# Nanobody variants against a Pseudonocardia P-II family nitrogen regulator

Target sequence: MKLVSAVIAPERFAAVREALRTFADLGLTVTEVFERDRSGRHEEVYRGRHVQVDVSPGVRMEIVAPDGDAADLVHIIARVAAGQPGDGRVWVCPVEAMVRVRTGERGVDAL

Starting nanobody, numbered sequentially along the chain: QVQLVESGGGLVQPGRSLRLSCAASGYTLSDYLVAWYRQAPGKQRELVASIRTSGRTYYADSVKGRFTISRDNGKNTVYLQMNSLKPEDTAVYYCNVNGNDYWGQGTQVTVSS

The two are predicted to dock like this:
């Protein structure tokens, strides 16, 4: 099993979620985050004034999937999240063990 | 630049079979996840089946055991074999590559007595 994770621009989340409909058999966890990326600082308008900030809002997505699905998930997320306005990162980690809390099912059966 | 052509739809009686085809030009379909969706009038487009690059398949509960998605790499084509068709399967059927936003015209399947 693999954990496919991404942090993407909030504006791209609806498009990425729609593109991932083909994985309706997999769970998706979504977390609102703030990240400091390569742009570091940018202006925002607050009460009619331009203000420098060093973090931006982002959306973190997490999907635990069978090994064979990980490449498809990475490809789809990276392609769709790269739309305008957008940047982000997608990464993959191995999942050593998983248990479904309600049923006690283990490994891929817990998905 | 993706060109997908759905074909194989038609009017059939309940209990009969159809095979839909999704052919691509400019793509090697075996490199991509391919999915079949359907949309009945007044309803949302719904996922019917998918085949991952690994060959792993998924089926919606409403079609499981009746429909089979498959690839023919020699023909660069993905099929949906639809057996034991019911009136509820009446819809326009679309193939889709990697969950992109491109949707062709689809192929109409009508199941009626």
């Amino acid at each position: 099993m693999k954990l496919v994770s991404a942090v993407i621009a909030p504006e791209r989340f609806a498009a990425v979620r729609e593109a991932l409909r083909t994985f309706a058999d997999l769970g998706l966890t979504v977390t609102e985050v703030f990240e400091r990326d390569r742009s570091g600082r940018h202006e925002e308008v607050y009460r009619g004034r331009h203000v420098q900030v060093d973090v931006s809002p982002g959306v973190r997505m997490e999907i635990v999937a069978p090994d064979g699905d990980a490449a498809d998930l990475v490809h789809i997320i990276a392609r769709v999240a790269a739309g305008q306005p957008g940047d982000g990162r997608v990464w993959v980690c191995p999942v050593e063990a998983m248990v479904r809390v309600r049923t006690g099912e283990r490994g891929v059966d817990a998905l | 630049q993706v060109q997908l052509v759905e074909s194989g739809g038609g009017l059939v009686q309940p209990g009969r079979s159809l095979r839909l085809s999704c052919a691509a030009s400019g793509y090697t379909l075996s490199d991509y996840l391919v999915a079949w969706y359907r949309q009945a009038p007044g309803k949302q487009r719904e996922l019917v089946a998918s085949i991952r690059t690994s060959g792993r398949t998924y089926y919606a509960d409403s079609v499981k055991g009746r429909f089979t998605i498959s690839r023919d790499n020699g023909k660069n084509t993905v099929y949906l074999q639809m057996n034991s068709l019911k009136p509820e399967d009446t819809a326009v059927y679309y193939c889709n590559v990697n969950g992109n936003d491109y949707w062709g015209q689809g192929t109409q399947v009508t199941v009626s007595s």

All structures are computed, and each change in binding reflects how a predictive model rates the variant's interface, not a measurement.

## Contacts across the CDR loops

Y58->A/N100->R is predicted to diminish binding relative to the starting nanobody, the initial reference. In CDR2, alanine gives up the contact between Y58 and the target's D25. In CDR3, N100 only grazes the target's R79, whereas arginine lies against it and brings like charges together. Either the lost packing or the repulsion could be responsible.

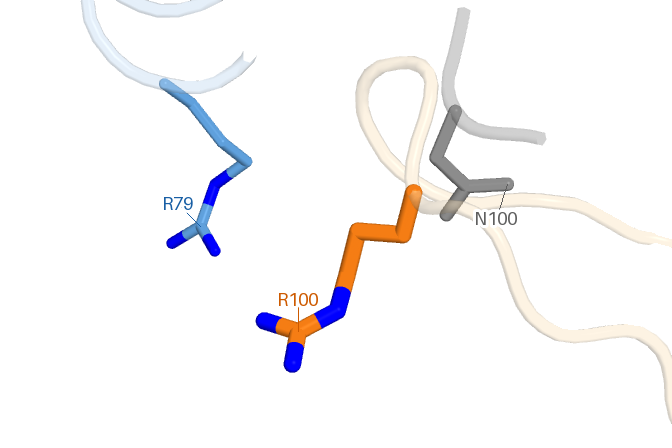
N100->R beside the target's R79, with the old side chain in gray, the new one in orange and target residues in blue. Each close-up shows one of several predicted models, with close polar atoms joined by dashes; some don't hold up in repeat predictions, and the text doesn't count them.

With A35->G/S54->Y/R56->K, the modelled interface deteriorates sharply, and no reliable binding pose emerges. In the reference, A35 is marginal to the interface, S54 sits against the target's G68, and R56 forms salt bridges with the target's D25 and D69. Tyrosine may be too large for position 54, and lysine may not reproduce arginine's reach.

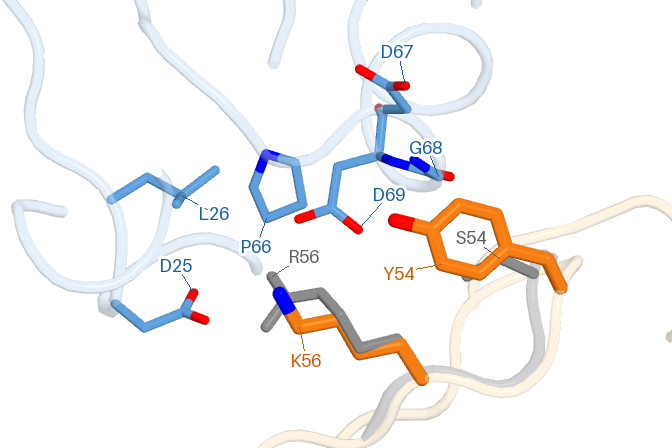
R56->K and S54->Y laid onto the reference pose, near the target's D25, P66, G68 and D69.

Y32->D/L33->P/S54->F is also far less likely to bind, by the model, which cannot place it with confidence. The mutations remove the CDR1 ring that rests on the target's H75 and the leucine that covers its T22, F23 and D72. Proline also restricts the backbone, and position 54 again receives a bulky ring.

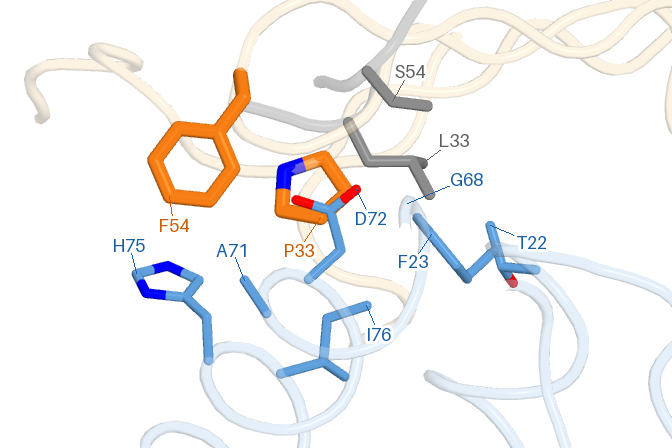
L33->P and S54->F near the target's T22, F23, G68 and D72.

For T28->N/N98->L/N100->D, predicted binding is improved, and this variant becomes the reference. Position 28 has no stable contact before or after. In CDR3, L98 trades asparagine's hydrogen bonds to the target's H75 and R79 for nonpolar packing against its T22 and I76. D100 forms a salt bridge with the target's R79. Charge pairing and hydrophobic contact are both plausible contributors.

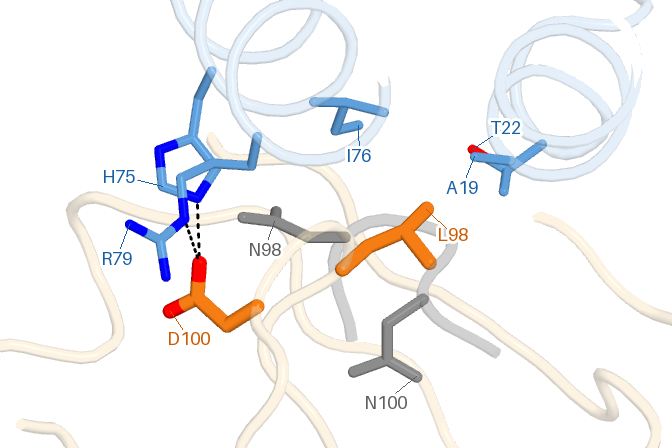
N98->L and N100->D with the target's T22, H75, I76 and R79.

D31->K/Y58->N is predicted to boost binding further and is carried forward. Position 31 in CDR1 only brushes the target's D72 as either residue, and N58 touches the target's T22 as tyrosine did. The contacts do not explain the gain, although replacing an acid with a base near D72 could be electrostatically favorable.

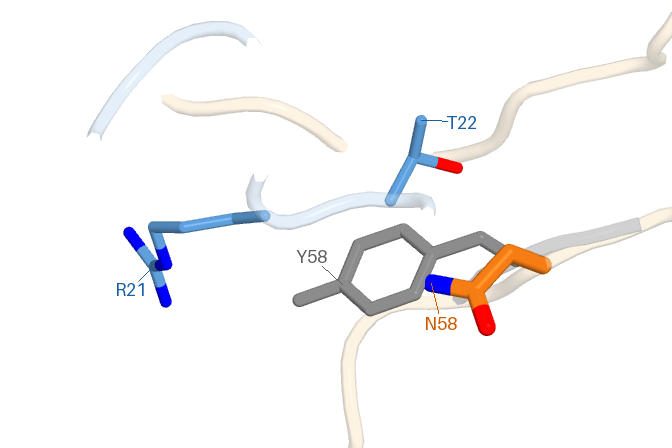
Y58->N beside the target's R21 and T22.

## CDR2 at the target's loop and CDR3 at its helix

R52->L/L98->V greatly reduces predicted binding. In CDR2, R52 bridges the target's D25 and D69, hydrogen bonds to its T22 backbone and lies against its F23. Leucine contacts F23 and D72 but can make none of the polar interactions. Since V98 still reaches the target's I76, losing the arginine is the likelier cause.

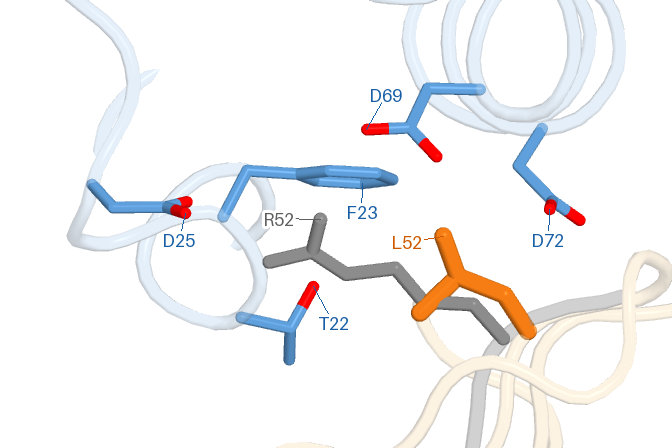
R52->L among the target's T22, F23, D25, D69 and D72.

The modelled interface deteriorates markedly with Y32->G/N58->H/D100->E. Histidine preserves the contact with the target's T22, and E100 retains aspartate's hydrogen bond to the target's H75 and salt bridge to its R79. Glycine, however, removes the ring that Y32 sets against H75, and the neighboring L33 loses the target's D72. This pattern points toward CDR1 without isolating it.

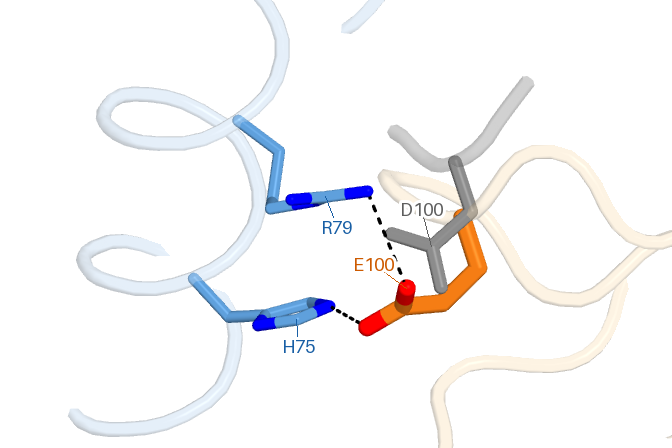
D100->E with the target's H75 and R79.

L98->I/G99->Y is much less likely to bind, by the model. Position 98 exchanges packing on the target's I76 for a backbone hydrogen bond to its H75. Tyrosine spreads over the target's A19, I76, R79 and V80, a patch that glycine hardly touches. Meanwhile, the nanobody's R52 and R56 both lose the target's D25, suggesting that added bulk in CDR3 disturbs the fit of CDR2.

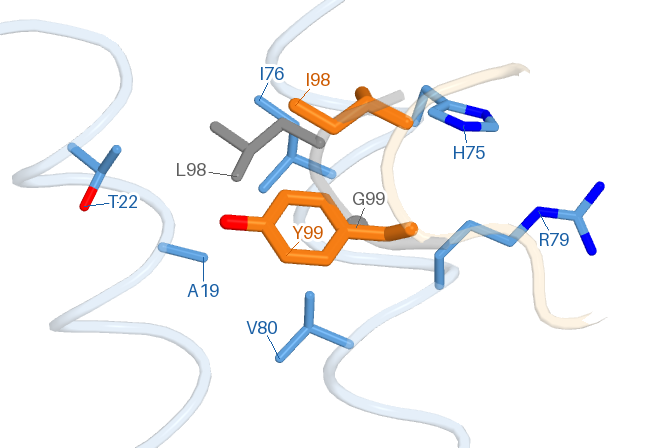
G99->Y and L98->I near the target's A19, H75, I76, R79 and V80.

Predicted binding is reduced for N58->Y/L98->N/D100->S. Y58 lies against the target's A24 and D25 instead of T22, and N98 replaces packing on the target's I76 with a backbone hydrogen bond to its R79. Serine, short and neutral, gives up the aspartate's bonds to H75 and R79. The nanobody's Y32 also comes away from H75.

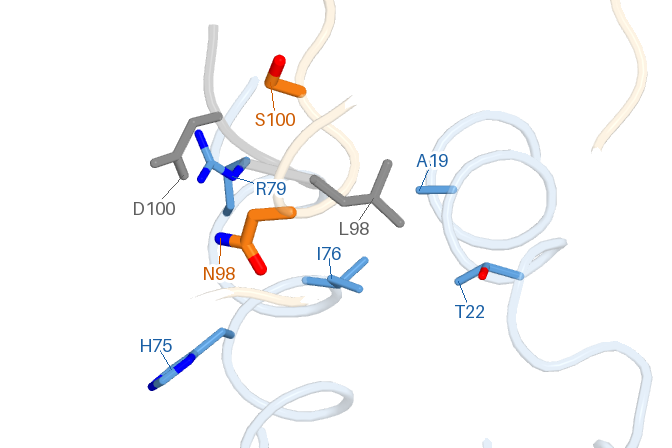
L98->N and D100->S near the target's H75, I76 and R79.

N58->Y/L98->N, which leaves D100 in place, is likewise predicted to diminish binding. Y58 keeps the contact with the target's T22, while N98 turns from the target's I76 to hydrogen bond with its H75. The nanobody's Y32 and D100 lose their own interactions with that histidine. Restoring these starting residues is therefore unfavorable as a pair, even with the acid retained.

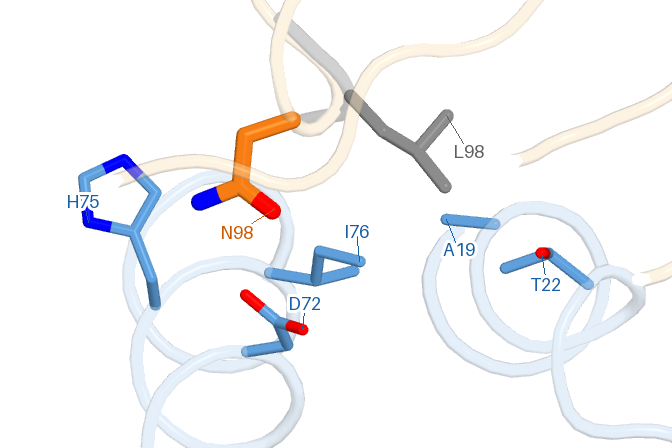
L98->N near the target's T22, H75 and I76.

## CDR1 and CDR2 around the target's acidic residues

R52->K/R56->Y causes a large drop in predicted binding. K52 keeps the contact with the target's F23 and the salt bridge to its D69, but loses D25 and the T22 backbone. Y56 has no lasting contact, so neither position now pairs with D25. Arginine's broad guanidinium group can engage several acceptors at once, which lysine seems unable to match here.

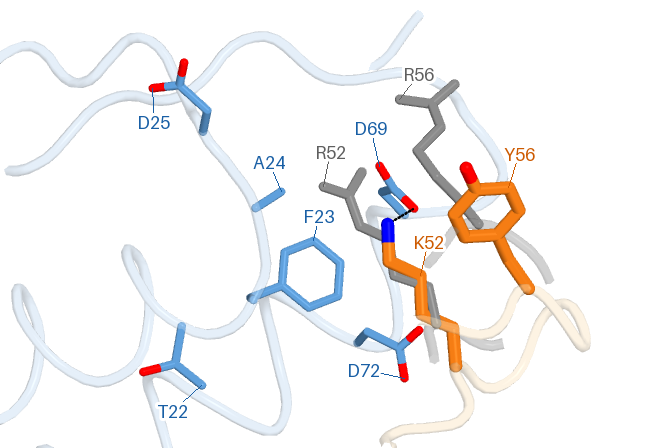
R52->K and R56->Y near the target's T22, F23, D25 and D69.

By the model, T53->W/N58->K is far less likely to bind, and its placement is uncertain. In the reference, T53 hydrogen bonds to the target's D72 through both backbone and side chain, while N58 touches the target's T22. Tryptophan removes the hydroxyl and probably crowds this close approach to the helix, though lysine may also contribute.

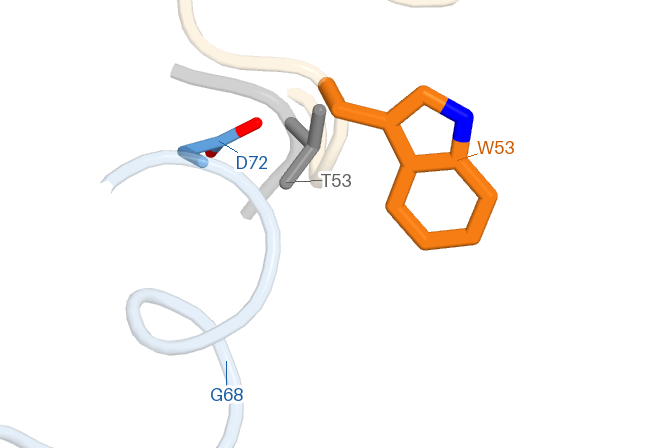
T53->W beside the target's G68 and D72.

Y32->L/S54->R/R56->S severely degrades the modelled interface, again leaving no dependable pose. It removes the ring against the target's H75 and the arginine paired with its D25. It also puts a long side chain where S54 skirts the target's G68 and D69. Any attraction between R54 and that acidic surface appears insufficient to compensate.

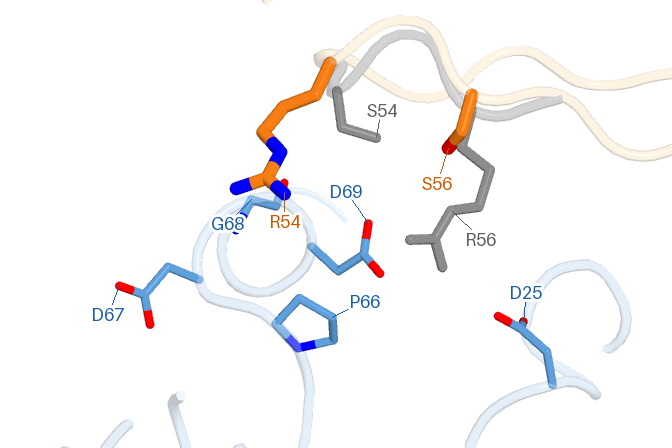
S54->R and R56->S laid onto the reference pose, near the target's D25, G68 and D69.

With L33->A/T53->S, the modelled interface improves, and the variant becomes the reference. A33 gives up leucine's contact with the target's F23 but stays against D72 and gains a backbone hydrogen bond to it. S53 preserves threonine's hydrogen bonds to the same aspartate. The nanobody's L47 and S50 gain contacts with the target's R21 and T22, respectively, so the smaller side chains may allow closer seating.

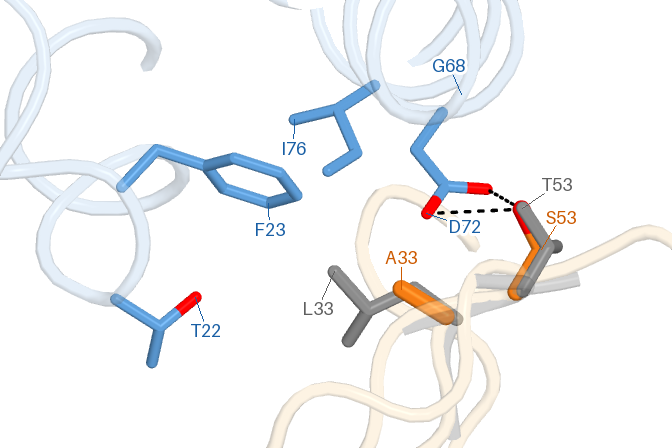
L33->A and T53->S near the target's T22, F23, G68 and D72.

## CDR3 and its neighboring loops

Y32->G/G99->R is predicted to diminish binding substantially. Glycine vacates the target's H75, while R99, replacing a residue with little contact, extends across the target's A71 and H75 to form a salt bridge with D72. The nanobody's S53 loses its hydrogen bonds to that aspartate, and A33 no longer rests against it. The arginine may be competing for a partner that is already well used.

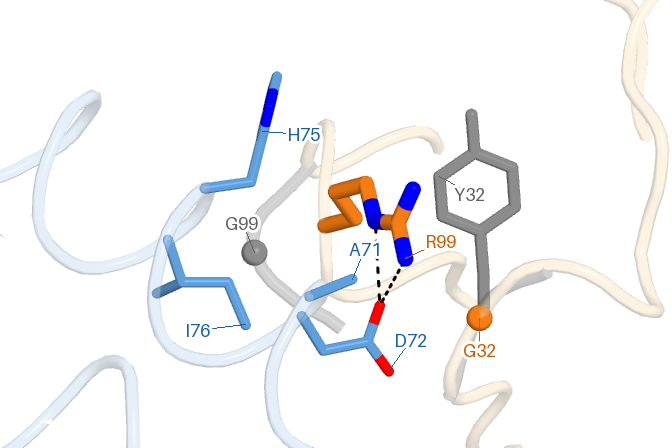
G99->R and Y32->G near the target's A71, D72 and H75, with the old binder laid onto the new pose.

For G99->L/D100->Y, predicted binding falls steeply and the model finds no convincing arrangement. Leucine adds bulk where glycine lies near the target's I76, R79 and V80. Tyrosine removes the carboxylate that engages the target's H75 and R79. Crowding and loss of charge pairing could both contribute.

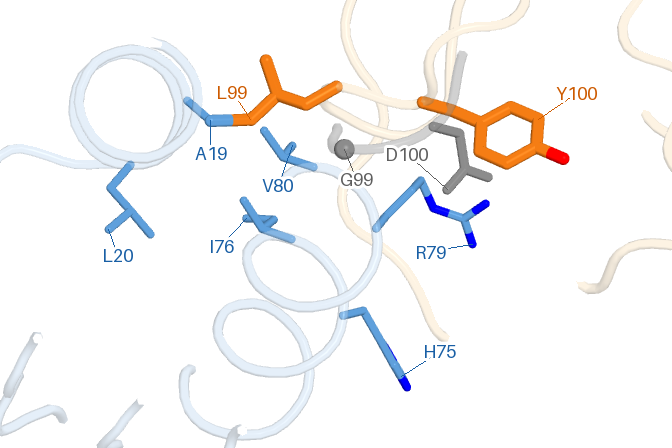
G99->L and D100->Y near the target's H75, I76, R79 and V80.

S50->A/R56->P/D100->N is less likely to bind, by the model. In CDR2, A50 maintains serine's contact with the target's T22, but proline abandons the salt bridge to its D25. N100 hydrogen bonds to the target's H75 and R79 without supplying a negative charge. The result is consistent with ionic pairing being worth more here than neutral hydrogen bonds.

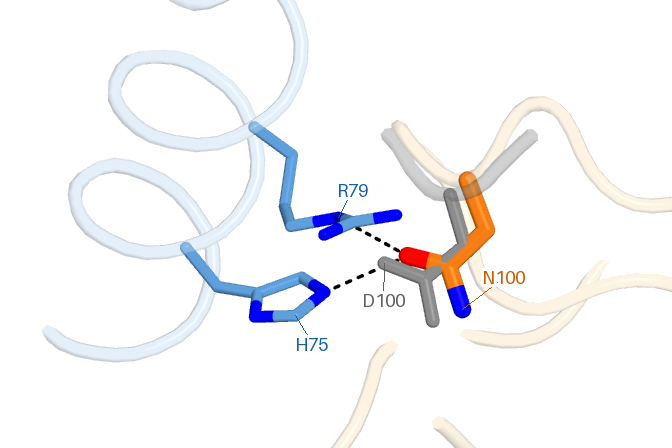
D100->N with the target's H75 and R79.

A33->L/L98->G leaves predicted binding essentially unchanged, and the reference is retained. L33 covers the target's T22, F23 and D72 while keeping the backbone hydrogen bond to D72. G98 gives up nearly all packing on the target's I76. The effects may offset each other, or both may be small; either way, leucine at 98 is dispensable in this combination.

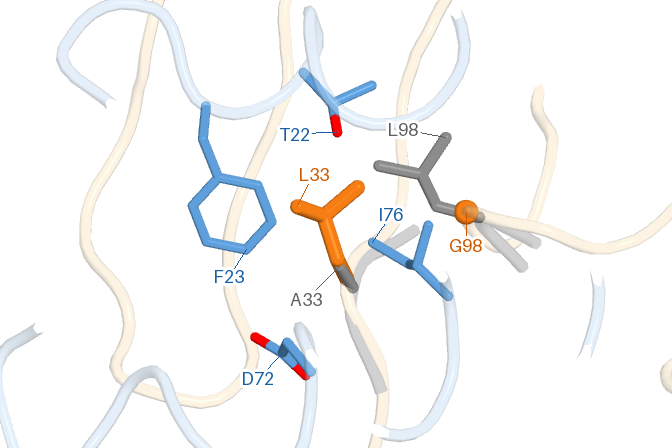
A33->L and L98->G near the target's T22, F23, D72 and I76.

With L98->A/G99->R, the modelled interface deteriorates greatly and the pose shifts. A98 exchanges packing on the target's I76 for a backbone hydrogen bond to its R79. R99 again lies over H75 and pairs with D72, while the nanobody's Y32 loses H75 and S53 loses its backbone bond to D72. Because position 98 can tolerate even glycine, at least alongside L33, R99 is the more probable cause.

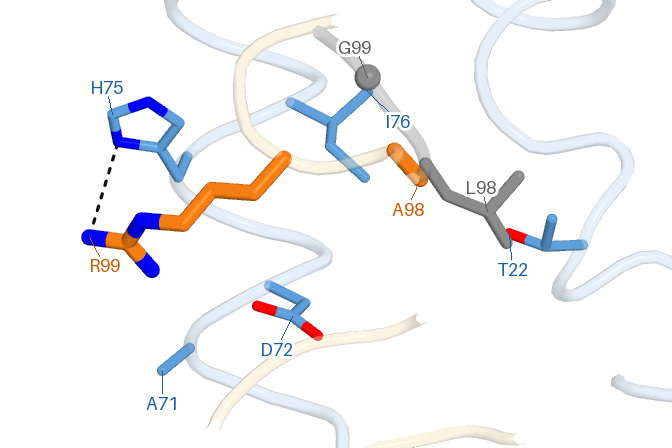
G99->R and L98->A near the target's D72, H75 and I76, with the old binder laid onto the new pose.

## The assembled interface

The best design carries T28->N/D31->K/L33->A/T53->S/Y58->N/N98->L/N100->D. It has a confidently modelled interface and is predicted to be far more likely to bind than the starting nanobody.

Final sequence: QVQLVESGGGLVQPGRSLRLSCAASGYNLSKYAVAWYRQAPGKQRELVASIRSSGRTNYADSVKGRFTISRDNGKNTVYLQMNSLKPEDTAVYYCNVLGDDYWGQGTQVTVSS

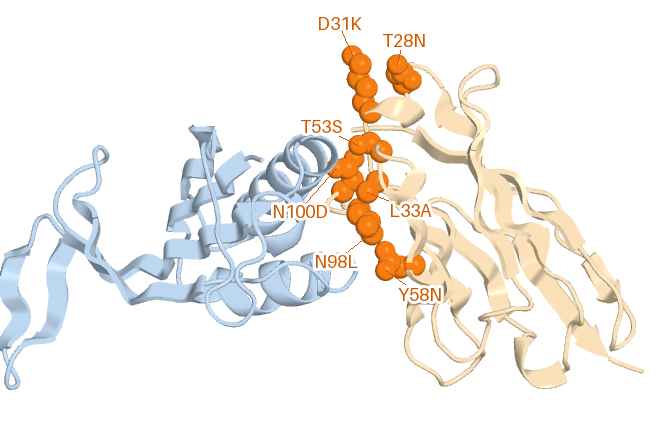
The final complex, with the target in pale blue, the nanobody in pale orange and side chains that differ from the start as orange spheres.

The predictions favor a binder that complements the target's charges at both ends of the site. Arginine at nanobody position 52 spans the target's D25, D69 and T22 backbone, supported by R56 at D25. In CDR3, D100 engages the target's H75 and R79, and D101 also pairs with R79.

Between these regions, the model favors a small hydroxyl residue at 53 and an available backbone at 33 for hydrogen bonding to the target's D72, with tyrosine at 32 against its H75. The nanobody's L47, S50 and N58 cover the target's T22. Leucine at 98 suits the target's I76, although that contact is not essential in every combination.

The predictions disfavor replacing Y32, R52 or R56, removing the acid at 100, and adding large side chains at 53, 54 or 99, even when bulk at 99 creates new contacts. Because every variant combines mutations, these preferences for individual positions remain inferences.